# Fitting a minibinder to a RidA family protein

The starting design is a 92-residue minibinder that lays its strands and loops against a largely helical patch of its target, a RidA family protein from Acetobacteraceae. All structures and outcomes here are computed rather than measured, and real binding may differ.

Starting design: GVEVKEVKPGDDLEEVIAELAEAADLDLSEEQIERLADLAREYLPIEVDPDNEDGVALMLSKSGLYPFEVVGDDPKPIKSKAFQAEVEEVLR

Target: MMPRALCPSGLSVPVGPYSHAVLAGGLIHVSGLLSLDGDGRLVGAGDAVAQARHIFGLLERILAGSGSDLRHVVKLTFFLTDLRDRFALNQVRSEIFDEWRPASTLVQVAGLIGDGTLMEIEAIATLAESPVS

Computed backbone of the complex, before any changes:
């Protein structure tokens, strides 16, 4: 079955040569997300907790528009410019996933796109068995 | 990023929280600092066992005060809905 680009409802079309998410082999591959609002402005300047919360909010919207949800996330990859921000990530992901623990990779990188972005997060999820209305 | 400070038995929690607030560019009142320190004393396992090397680390951001167990390289959040609710009240 051919891979399928997803156009989650409530999100603007990407401005670059990528999809927000791609469905292939029963898995939803979500593009790396940054703490930016709909106008491309930074949300949570200087605040890793606020940036993490915003990014997971974006992920939730993409998954909901793609027939999934945060409970179906199976893999997270975290790209940080400063490893001290792993404290913020662990706080936020414990709030979101509670007892569910997706597979995880966390690494430091030399830089990210966008002034003031502290982290980029990409995810892989399965489809939910029952589509939500 | 964020600043994180380890807290051990006997540390001056008001001083730790004041230092975290300064590092995060937060303008907390002396009353807010004192109340956060009182909450930390009430809810966190800082003085539970002085012979136990289990420590607490605190992270302060614009959105809250967040405690962690200091074990290994992966910080483990100390989860308490009651603590977080009272912290939110102090920070508004």
């Amino acid at each position: 079955m051919m891979p399928r680009a997803l156009c989650p409802s409530g999100l603007s079309v990407p401005v670059g040569p990528y999809s927000h998410a791609v469905l292939a082999g029963g898995l939803i591959h979500v593009s790396g997300l940054l703490s930016l609002d709909g106008d491309g402005r930074l949300v949570g300047a200087g605040d890793a907790v606020a940036q993490a919360r915003h990014i997971f909010g974006l992920l939730e919207r993409i998954l909901a528009g793609s027939g999934s949800d945060l409970r179906h996330v199976v893999k997270l990859t975290f790209f940080l410019t400063d490893l001290r921000d792993r404290f913020a990530l662990n706080q936020v992901r414990s709030e979101i996933f509670d007892e569910w623990r997706p597979a995880s990779t966390l690494v430091q990188v030399a830089g990210l796109i966008g002034d003031g972005t502290l982290m980029e997060i990409e995810a892989i999820a399965t489809l939910a068995e029952s589509p939500v209305s | 990023g964020v600043e994180v400070k380890e807290v051990k038995p006997g540390d001056d929690l008001e001083e730790v929280i004041a230092e975290l607030a300064e590092a995060a560019d937060l303008d907390l009142s002396e009353e807010q600092i004192e109340r956060l320190a009182d909450l930390a004393r009430e809810y966190l396992p800082i003085e539970v066992d002085p012979d136990n090397e289990d420590g607490v680390a605190l992270m302060l951001s614009k959105s809250g005060l967040y405690p962690f167990e200091v074990v290994g390289d992966d910080p483990k959040p100390i989860k308490s809905k009651a603590f977080q609710a009272e912290v939110e009240e102090v920070l508004r």

The binder's Val4, Met59, Phe68 and Pro75 gather around target Phe87. Binder Tyr66 lies against target Val49 and Gln91 and hydrogen bonds to Arg53, while binder Pro77 rests on the target helix bearing Asn90, Gln91 and Ser94. Salt bridges join binder Glu3 to target Arg84 and binder Lys79 to target Asp98. Each variant is made from, and compared with, the baseline, the best design so far.

## Around target Phe87 and Val49

The first variant combines Gly1 to Arg, Gly10 to Asp, Leu36 to Ile and Phe68 to Tyr. In simulations it binds far less favorably than the starting design, which remains the baseline. Of these positions, only Phe68 was well engaged, against target Phe87 and Gln91. The variant cannot be placed reliably on the target, so the cause is unresolved.

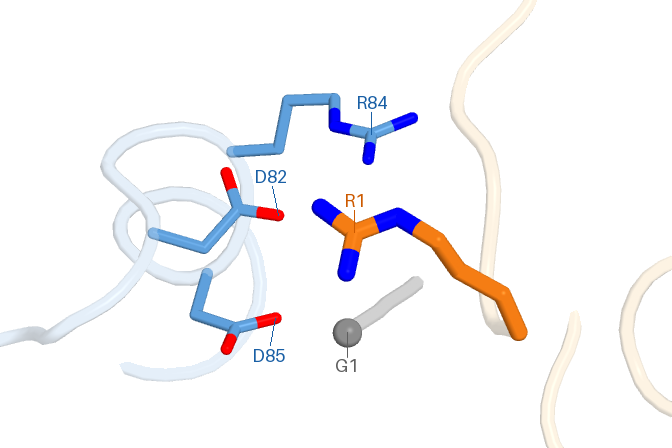
Gly1 to Arg, overlaid on the earlier pose near target Asp82, Arg84 and Asp85, with the old residue gray, the new one orange and the target blue. Here and below, any dashes link polar atoms that lie close in one sampled model; the description keeps to bonds found in a majority of the models.

Ser61 to Thr tightens the binder's predicted hold and enters the baseline. Both side chains only graze target Asp47 and Val49, so local contacts do not explain the gain. Elsewhere, binder Gly1 acquires a backbone hydrogen bond to target Asp82.

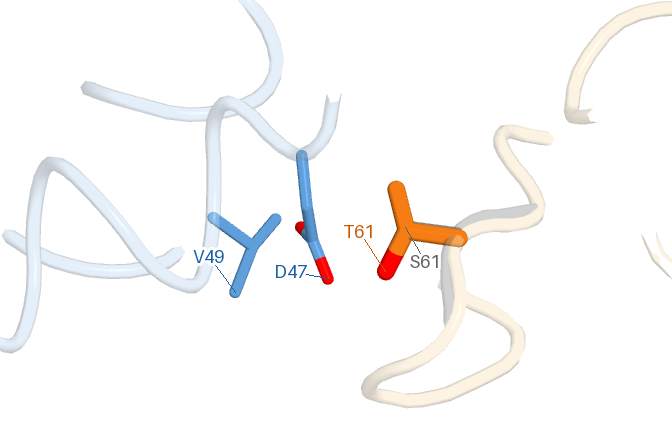
Ser61 to Thr beside target Asp47 and Val49.

With Pro75 to Ala, Pro77 to Asn and Lys79 to His, the design is predicted to bind far worse and is discarded. Ala75 gives up the proline's contacts with target Arg86, Phe87 and Asn90. Asn77 hydrogen bonds to target Gln91 and Ser94, and His79 rests on target Ser94 and Glu95. These contacts apparently cannot replace the proline packing and the lost salt bridge to target Asp98.

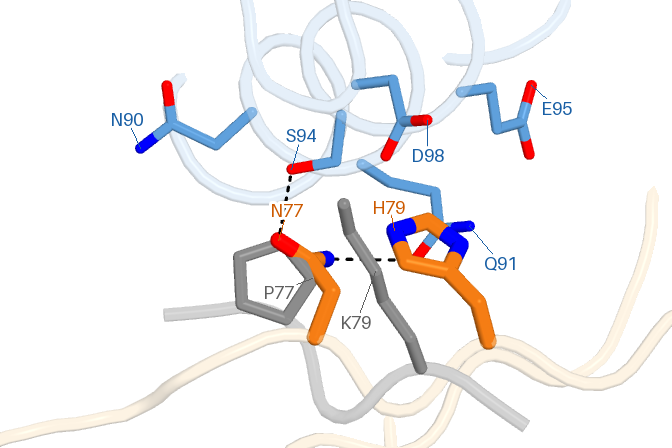
Pro77 to Asn and Lys79 to His near target Gln91, Ser94, Glu95 and Asp98.

The Thr61 to His variant's computed affinity sinks far below the baseline, so threonine stays. No dependable pose emerges. The imidazole ring may fit poorly where threonine only brushed target Asp47 and Val49.

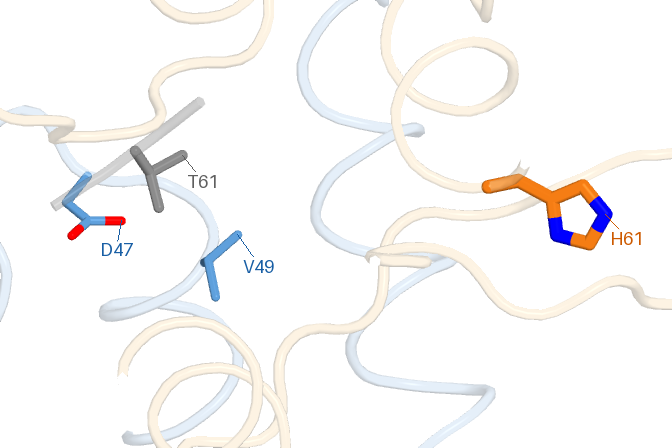
Thr61 to His, overlaid on the earlier pose beside target Asp47 and Val49.

Phe68 to Tyr, now alone, binds far less favorably in simulations and is rejected. The tyrosine hydrogen bonds to the backbone of target Phe87, but the ring's packing against that residue and target Gln91 disappears. Binder Pro75 and Pro77 also lose touch with target Asn90, although Thr61 settles against target Val49. Accommodating the hydroxyl seems to disturb a snug nonpolar fit.

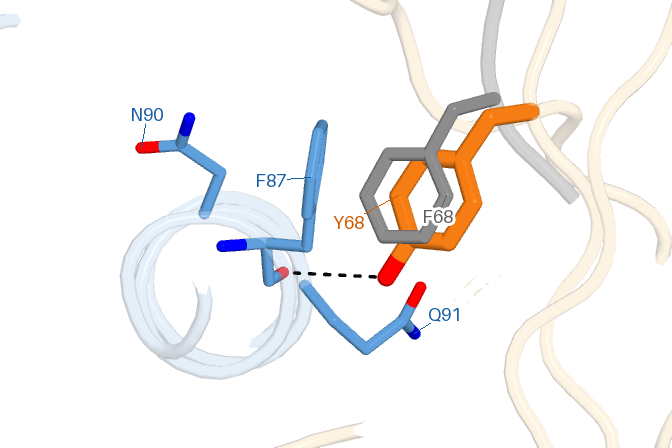
Phe68 to Tyr among target Phe87, Asn90 and Gln91.

Pro75 to Leu leaves the modelled hold about as it was, and proline is retained. Leucine still covers target Phe87 but loses the packing on Arg86 and the backbone hydrogen bond to Asn90. Binder Pro77 also sheds some packing. A new hydrogen bond from binder Thr61 to target Asp47 may offset these losses.

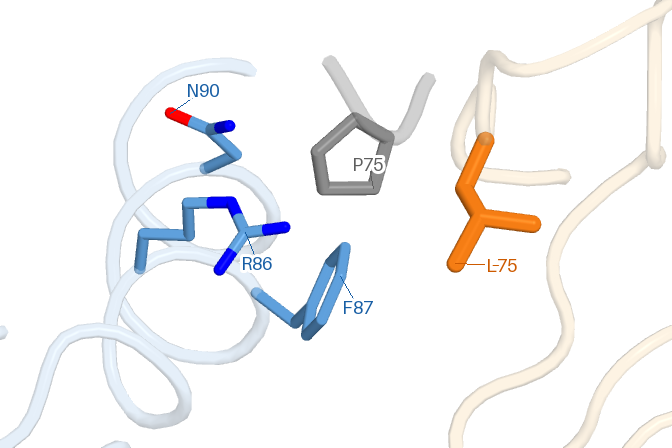
Pro75 to Leu beside target Arg86, Phe87 and Asn90.

## The amino terminus and the strands

Val2 to Thr, Ala57 to Val and Thr61 to Ser together are predicted to bind better, and all enter the baseline. Thr2 gives up valine's packing on target Arg84 but keeps the backbone hydrogen bond to target Asp85 and adds one from its hydroxyl, a good partner for a carboxylate. Val57 packs against target Phe87, which alanine scarcely reached. The restored Ser61 and binder Met59 meet target Val49, and binder Ser63 hydrogen bonds to target Arg53. No mutation can be credited alone.

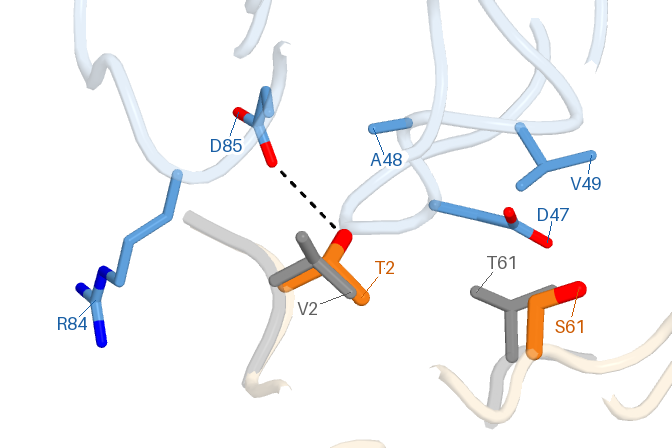
Val2 to Thr and Thr61 to Ser with target Asp47, Val49, Arg84 and Asp85.

With Tyr66 to Ser, Pro75 to Thr and Lys79 to Arg, expected affinity falls far below the baseline, which stands. The variant's placement is uncertain. Small polar residues plausibly fail to replace the tyrosine ring on target Val49 and Gln91 and the proline ring on target Arg86 and Phe87, even though position 79 keeps its charge.

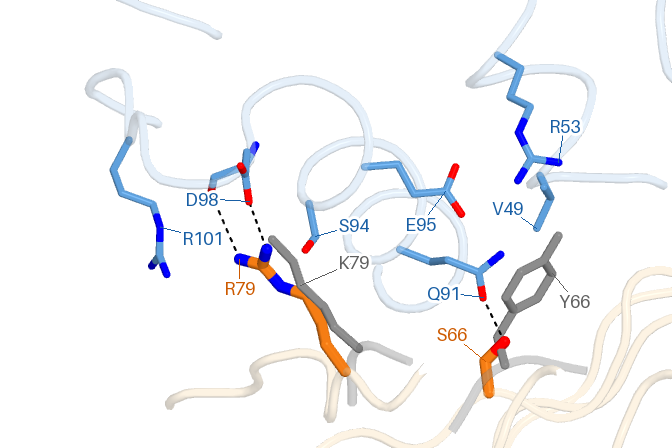
Lys79 to Arg and Tyr66 to Ser with target Val49, Arg53, Gln91 and Asp98.

## The aromatic strand and the periphery

In simulations, Ser80 to Thr binds about as favorably as the baseline and is not adopted. Neither side chain makes lasting contact with the target from this loop, so the added methyl group probably has little to act on.

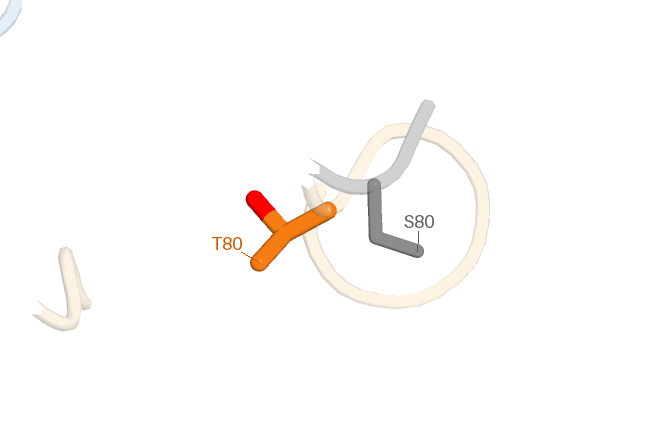
Ser80 to Thr, with no target residue close enough to draw.

Glu3 to Lys, Ser61 to Val, Tyr66 to Phe and Phe68 to Leu leave the predicted hold far looser, and none is kept. Without a trustworthy pose, chemistry can only suggest why. Lysine brings a positive charge toward target Arg84, phenylalanine lacks the hydroxyl that bonded to target Arg53, and leucine offers target Phe87 no aromatic face.

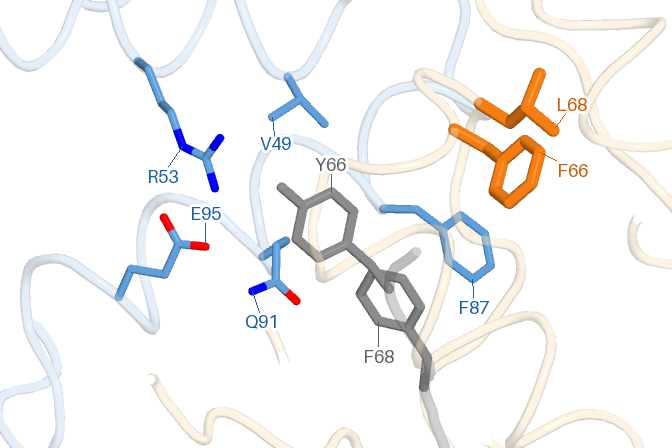
Tyr66 to Phe and Phe68 to Leu, overlaid on the earlier pose near target Val49, Arg53, Phe87 and Gln91.

Asp25 to Glu, Leu26 to Ile, Pro67 to Ala and Glu69 to Arg are together modelled to bind better and form the new baseline. None of these positions steadily touches the target before or after, and binder Met59 loses its packing on target Val49, so contacts do not explain the gain. Removing a proline might help the strand carrying binder Tyr66 and Phe68, but that is conjecture.

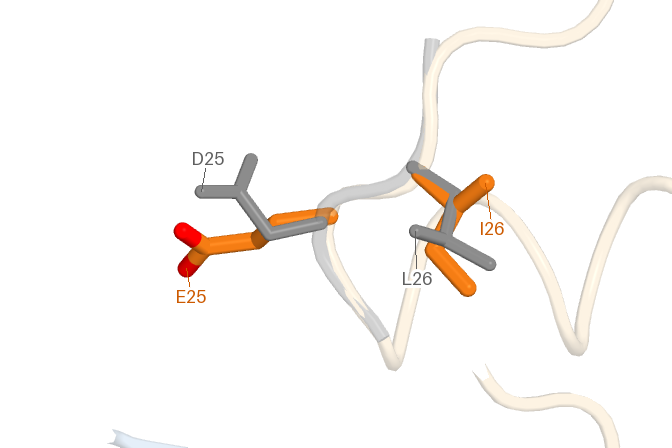
Asp25 to Glu and Leu26 to Ile, with no target residue close enough to draw.

## Facing target Arg84 and Asp47

The Glu3 to Ser variant's predicted affinity drops far below the baseline, so glutamate stays. Short, neutral serine cannot keep the salt bridge to target Arg84. Binder Gly1 and Thr2 also lose their hydrogen bonds to target Asp82 and Asp85, with Thr2 turning to the backbone of target Ala48. The charge pair appears to position the whole amino terminus.

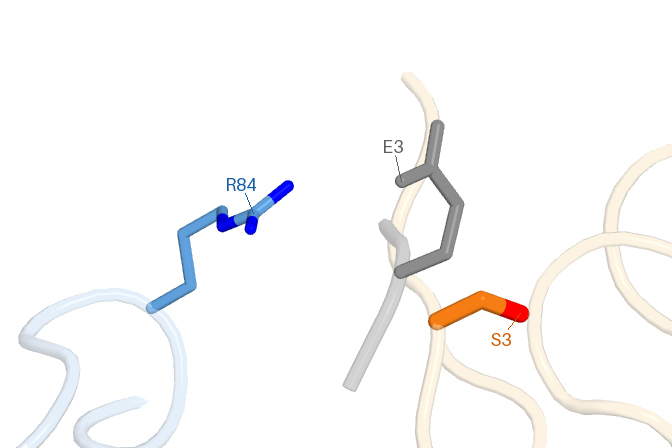
Glu3 to Ser opposite target Arg84.

The variant with Thr2 to Val, Val4 to Met, Met59 to Phe and Ser61 to Met binds far less favorably in simulations and is set aside. Positions 4 and 59 keep their partners, but Val2 trades hydrogen bonding with target Asp85 for packing on Arg84. Met61 shifts from target Val49 to Asp47 and Ala48, and the binder's adjoining loop bonds to target Asp47 instead of Arg53. Binder Val57 and Phe68 lose packing, suggesting that the added bulk displaces neighbors.

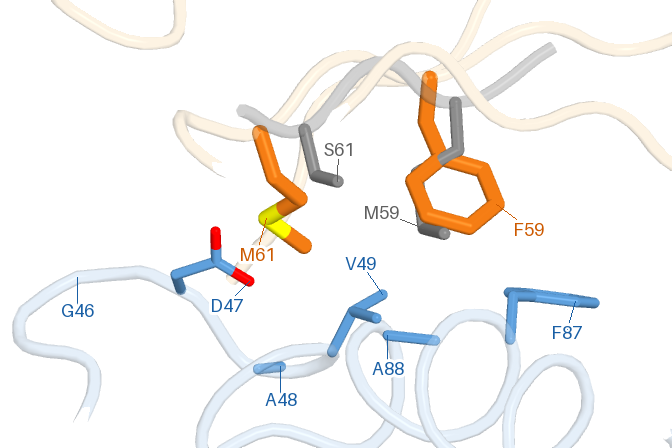
Ser61 to Met and Met59 to Phe near target Asp47, Ala48, Val49, Phe87 and Ala88.

## Along the target helix from Arg86 to Glu95

Pro75 to Ala loosens the predicted hold and is not kept. Alanine preserves the contact with target Phe87 and the backbone hydrogen bond to Asn90, but no longer reaches Arg86. Leucine also lost that packing, at no evident cost on an earlier baseline, so alanine's smaller nonpolar surface may be the better explanation.

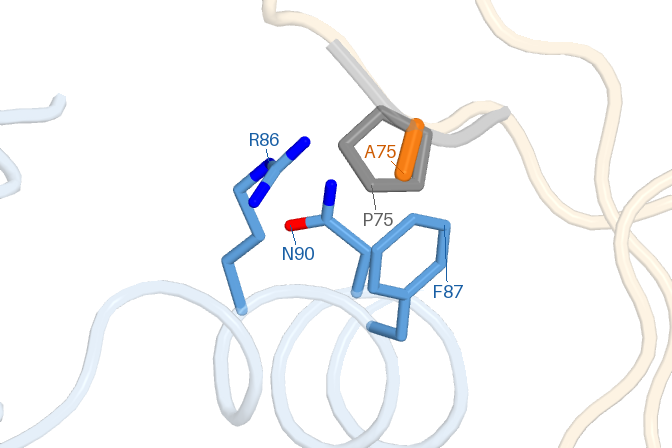
Pro75 to Ala beside target Arg86, Phe87 and Asn90.

Tyr66 to Val is expected to bind far worse than the baseline, so tyrosine remains. Valine still touches target Gln91 but loses the packing on Val49 and the hydrogen bond to Arg53. Binder Ser61 and Phe68 lose contacts too. Spanning these target helices seems to call for tyrosine's long ring and polar tip.

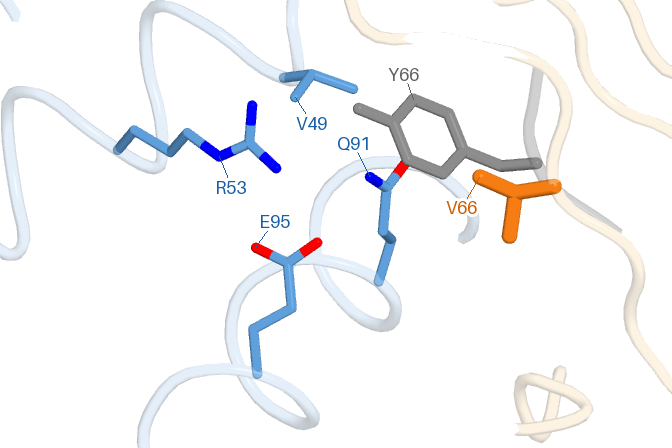
Tyr66 to Val among target Val49, Arg53, Gln91 and Glu95.

With Met59 to Phe, Asp74 to Tyr and Pro77 to Thr, computed affinity sinks far below the baseline, which is unchanged. Phe59 gains contact with target Val49, but Tyr74 loses aspartate's hydrogen bond to target Asn90, and Thr77 only skims the helix. As in the other Phe59 variant, binder Val57 leaves target Phe87 and binder Phe68 leaves target Gln91. The rigid ring may crowd them, though it is never tested alone.

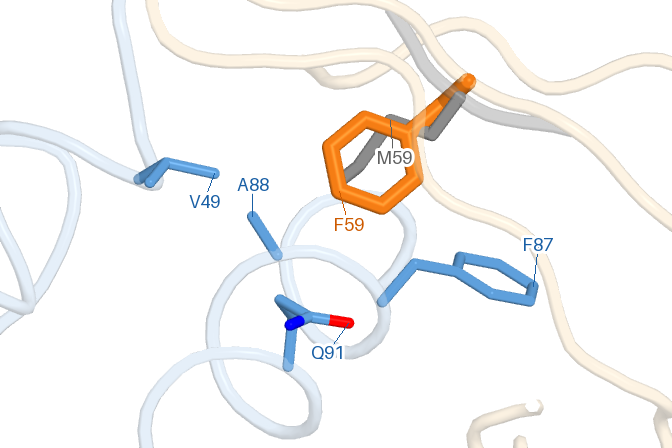
Met59 to Phe among target Val49, Phe87, Ala88 and Gln91.

In simulations, Pro77 to Phe binds far less favorably and is rejected. The aromatic ring lies on target Gln91 and Ser94 but misses Asn90, and binder Gly1 loses its hydrogen bond to target Asp82. Proline's compact shape and constrained backbone may matter more here than extra hydrophobic surface.

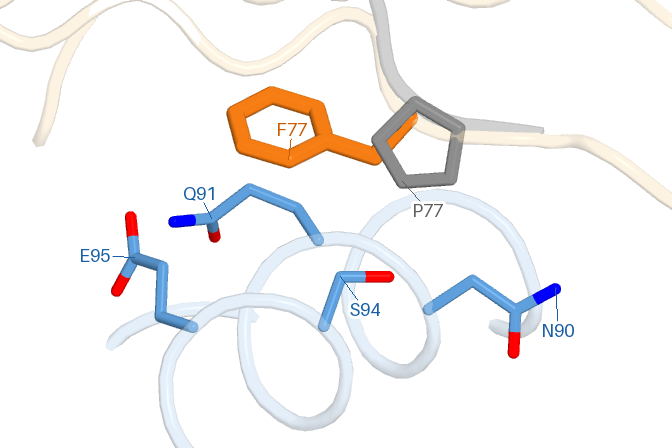
Pro77 to Phe near target Asn90, Gln91, Ser94 and Glu95.

## The whole interface

The best design is predicted to bind far better than the start, with a confidently modelled interface. It carries Val2 to Thr, Asp25 to Glu, Leu26 to Ile, Ala57 to Val, Pro67 to Ala and Glu69 to Arg, with position 61 back at serine.

Final design: GTEVKEVKPGDDLEEVIAELAEAAEIDLSEEQIERLADLAREYLPIEVDPDNEDGVVLMLSKSGLYAFRVVGDDPKPIKSKAFQAEVEEVLR

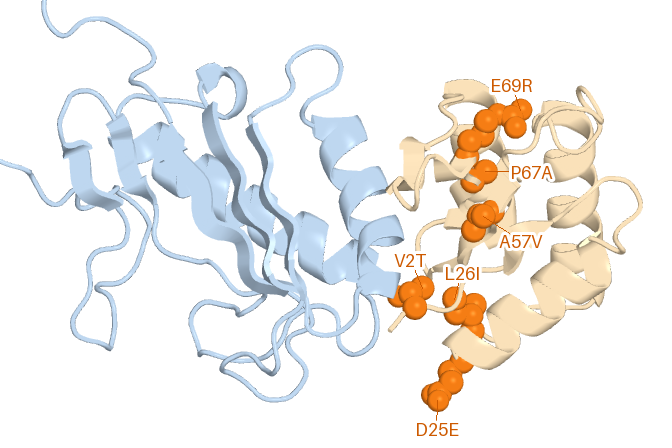
The final complex, with the target pale blue, the binder pale orange and side chains that differ from the start as orange spheres.

The predictions favor a binder that surrounds target Phe87 with nonpolar side chains, here Val4, Val57, Met59, Phe68, Val70 and Pro75. Binder position 75 tolerates leucine better than alanine. They also favor tyrosine at binder position 66 to span target Val49, Arg53 and Gln91, proline at 77 against the helix, and a small serine or threonine at 61.

Around this center, the favored design supplies polar partners. Binder Glu3 with target Arg84 is the best supported pairing. Binder Thr2, Ser63, Asp74 and Lys79 meet target Asp85, Arg53, Asn90 and Asp98 respectively, though none is tested alone. The models argue against removing the binder's negative charge at 3, adding a hydroxyl at 68, shrinking 66, or placing bulky residues at 61, 77 and possibly 59.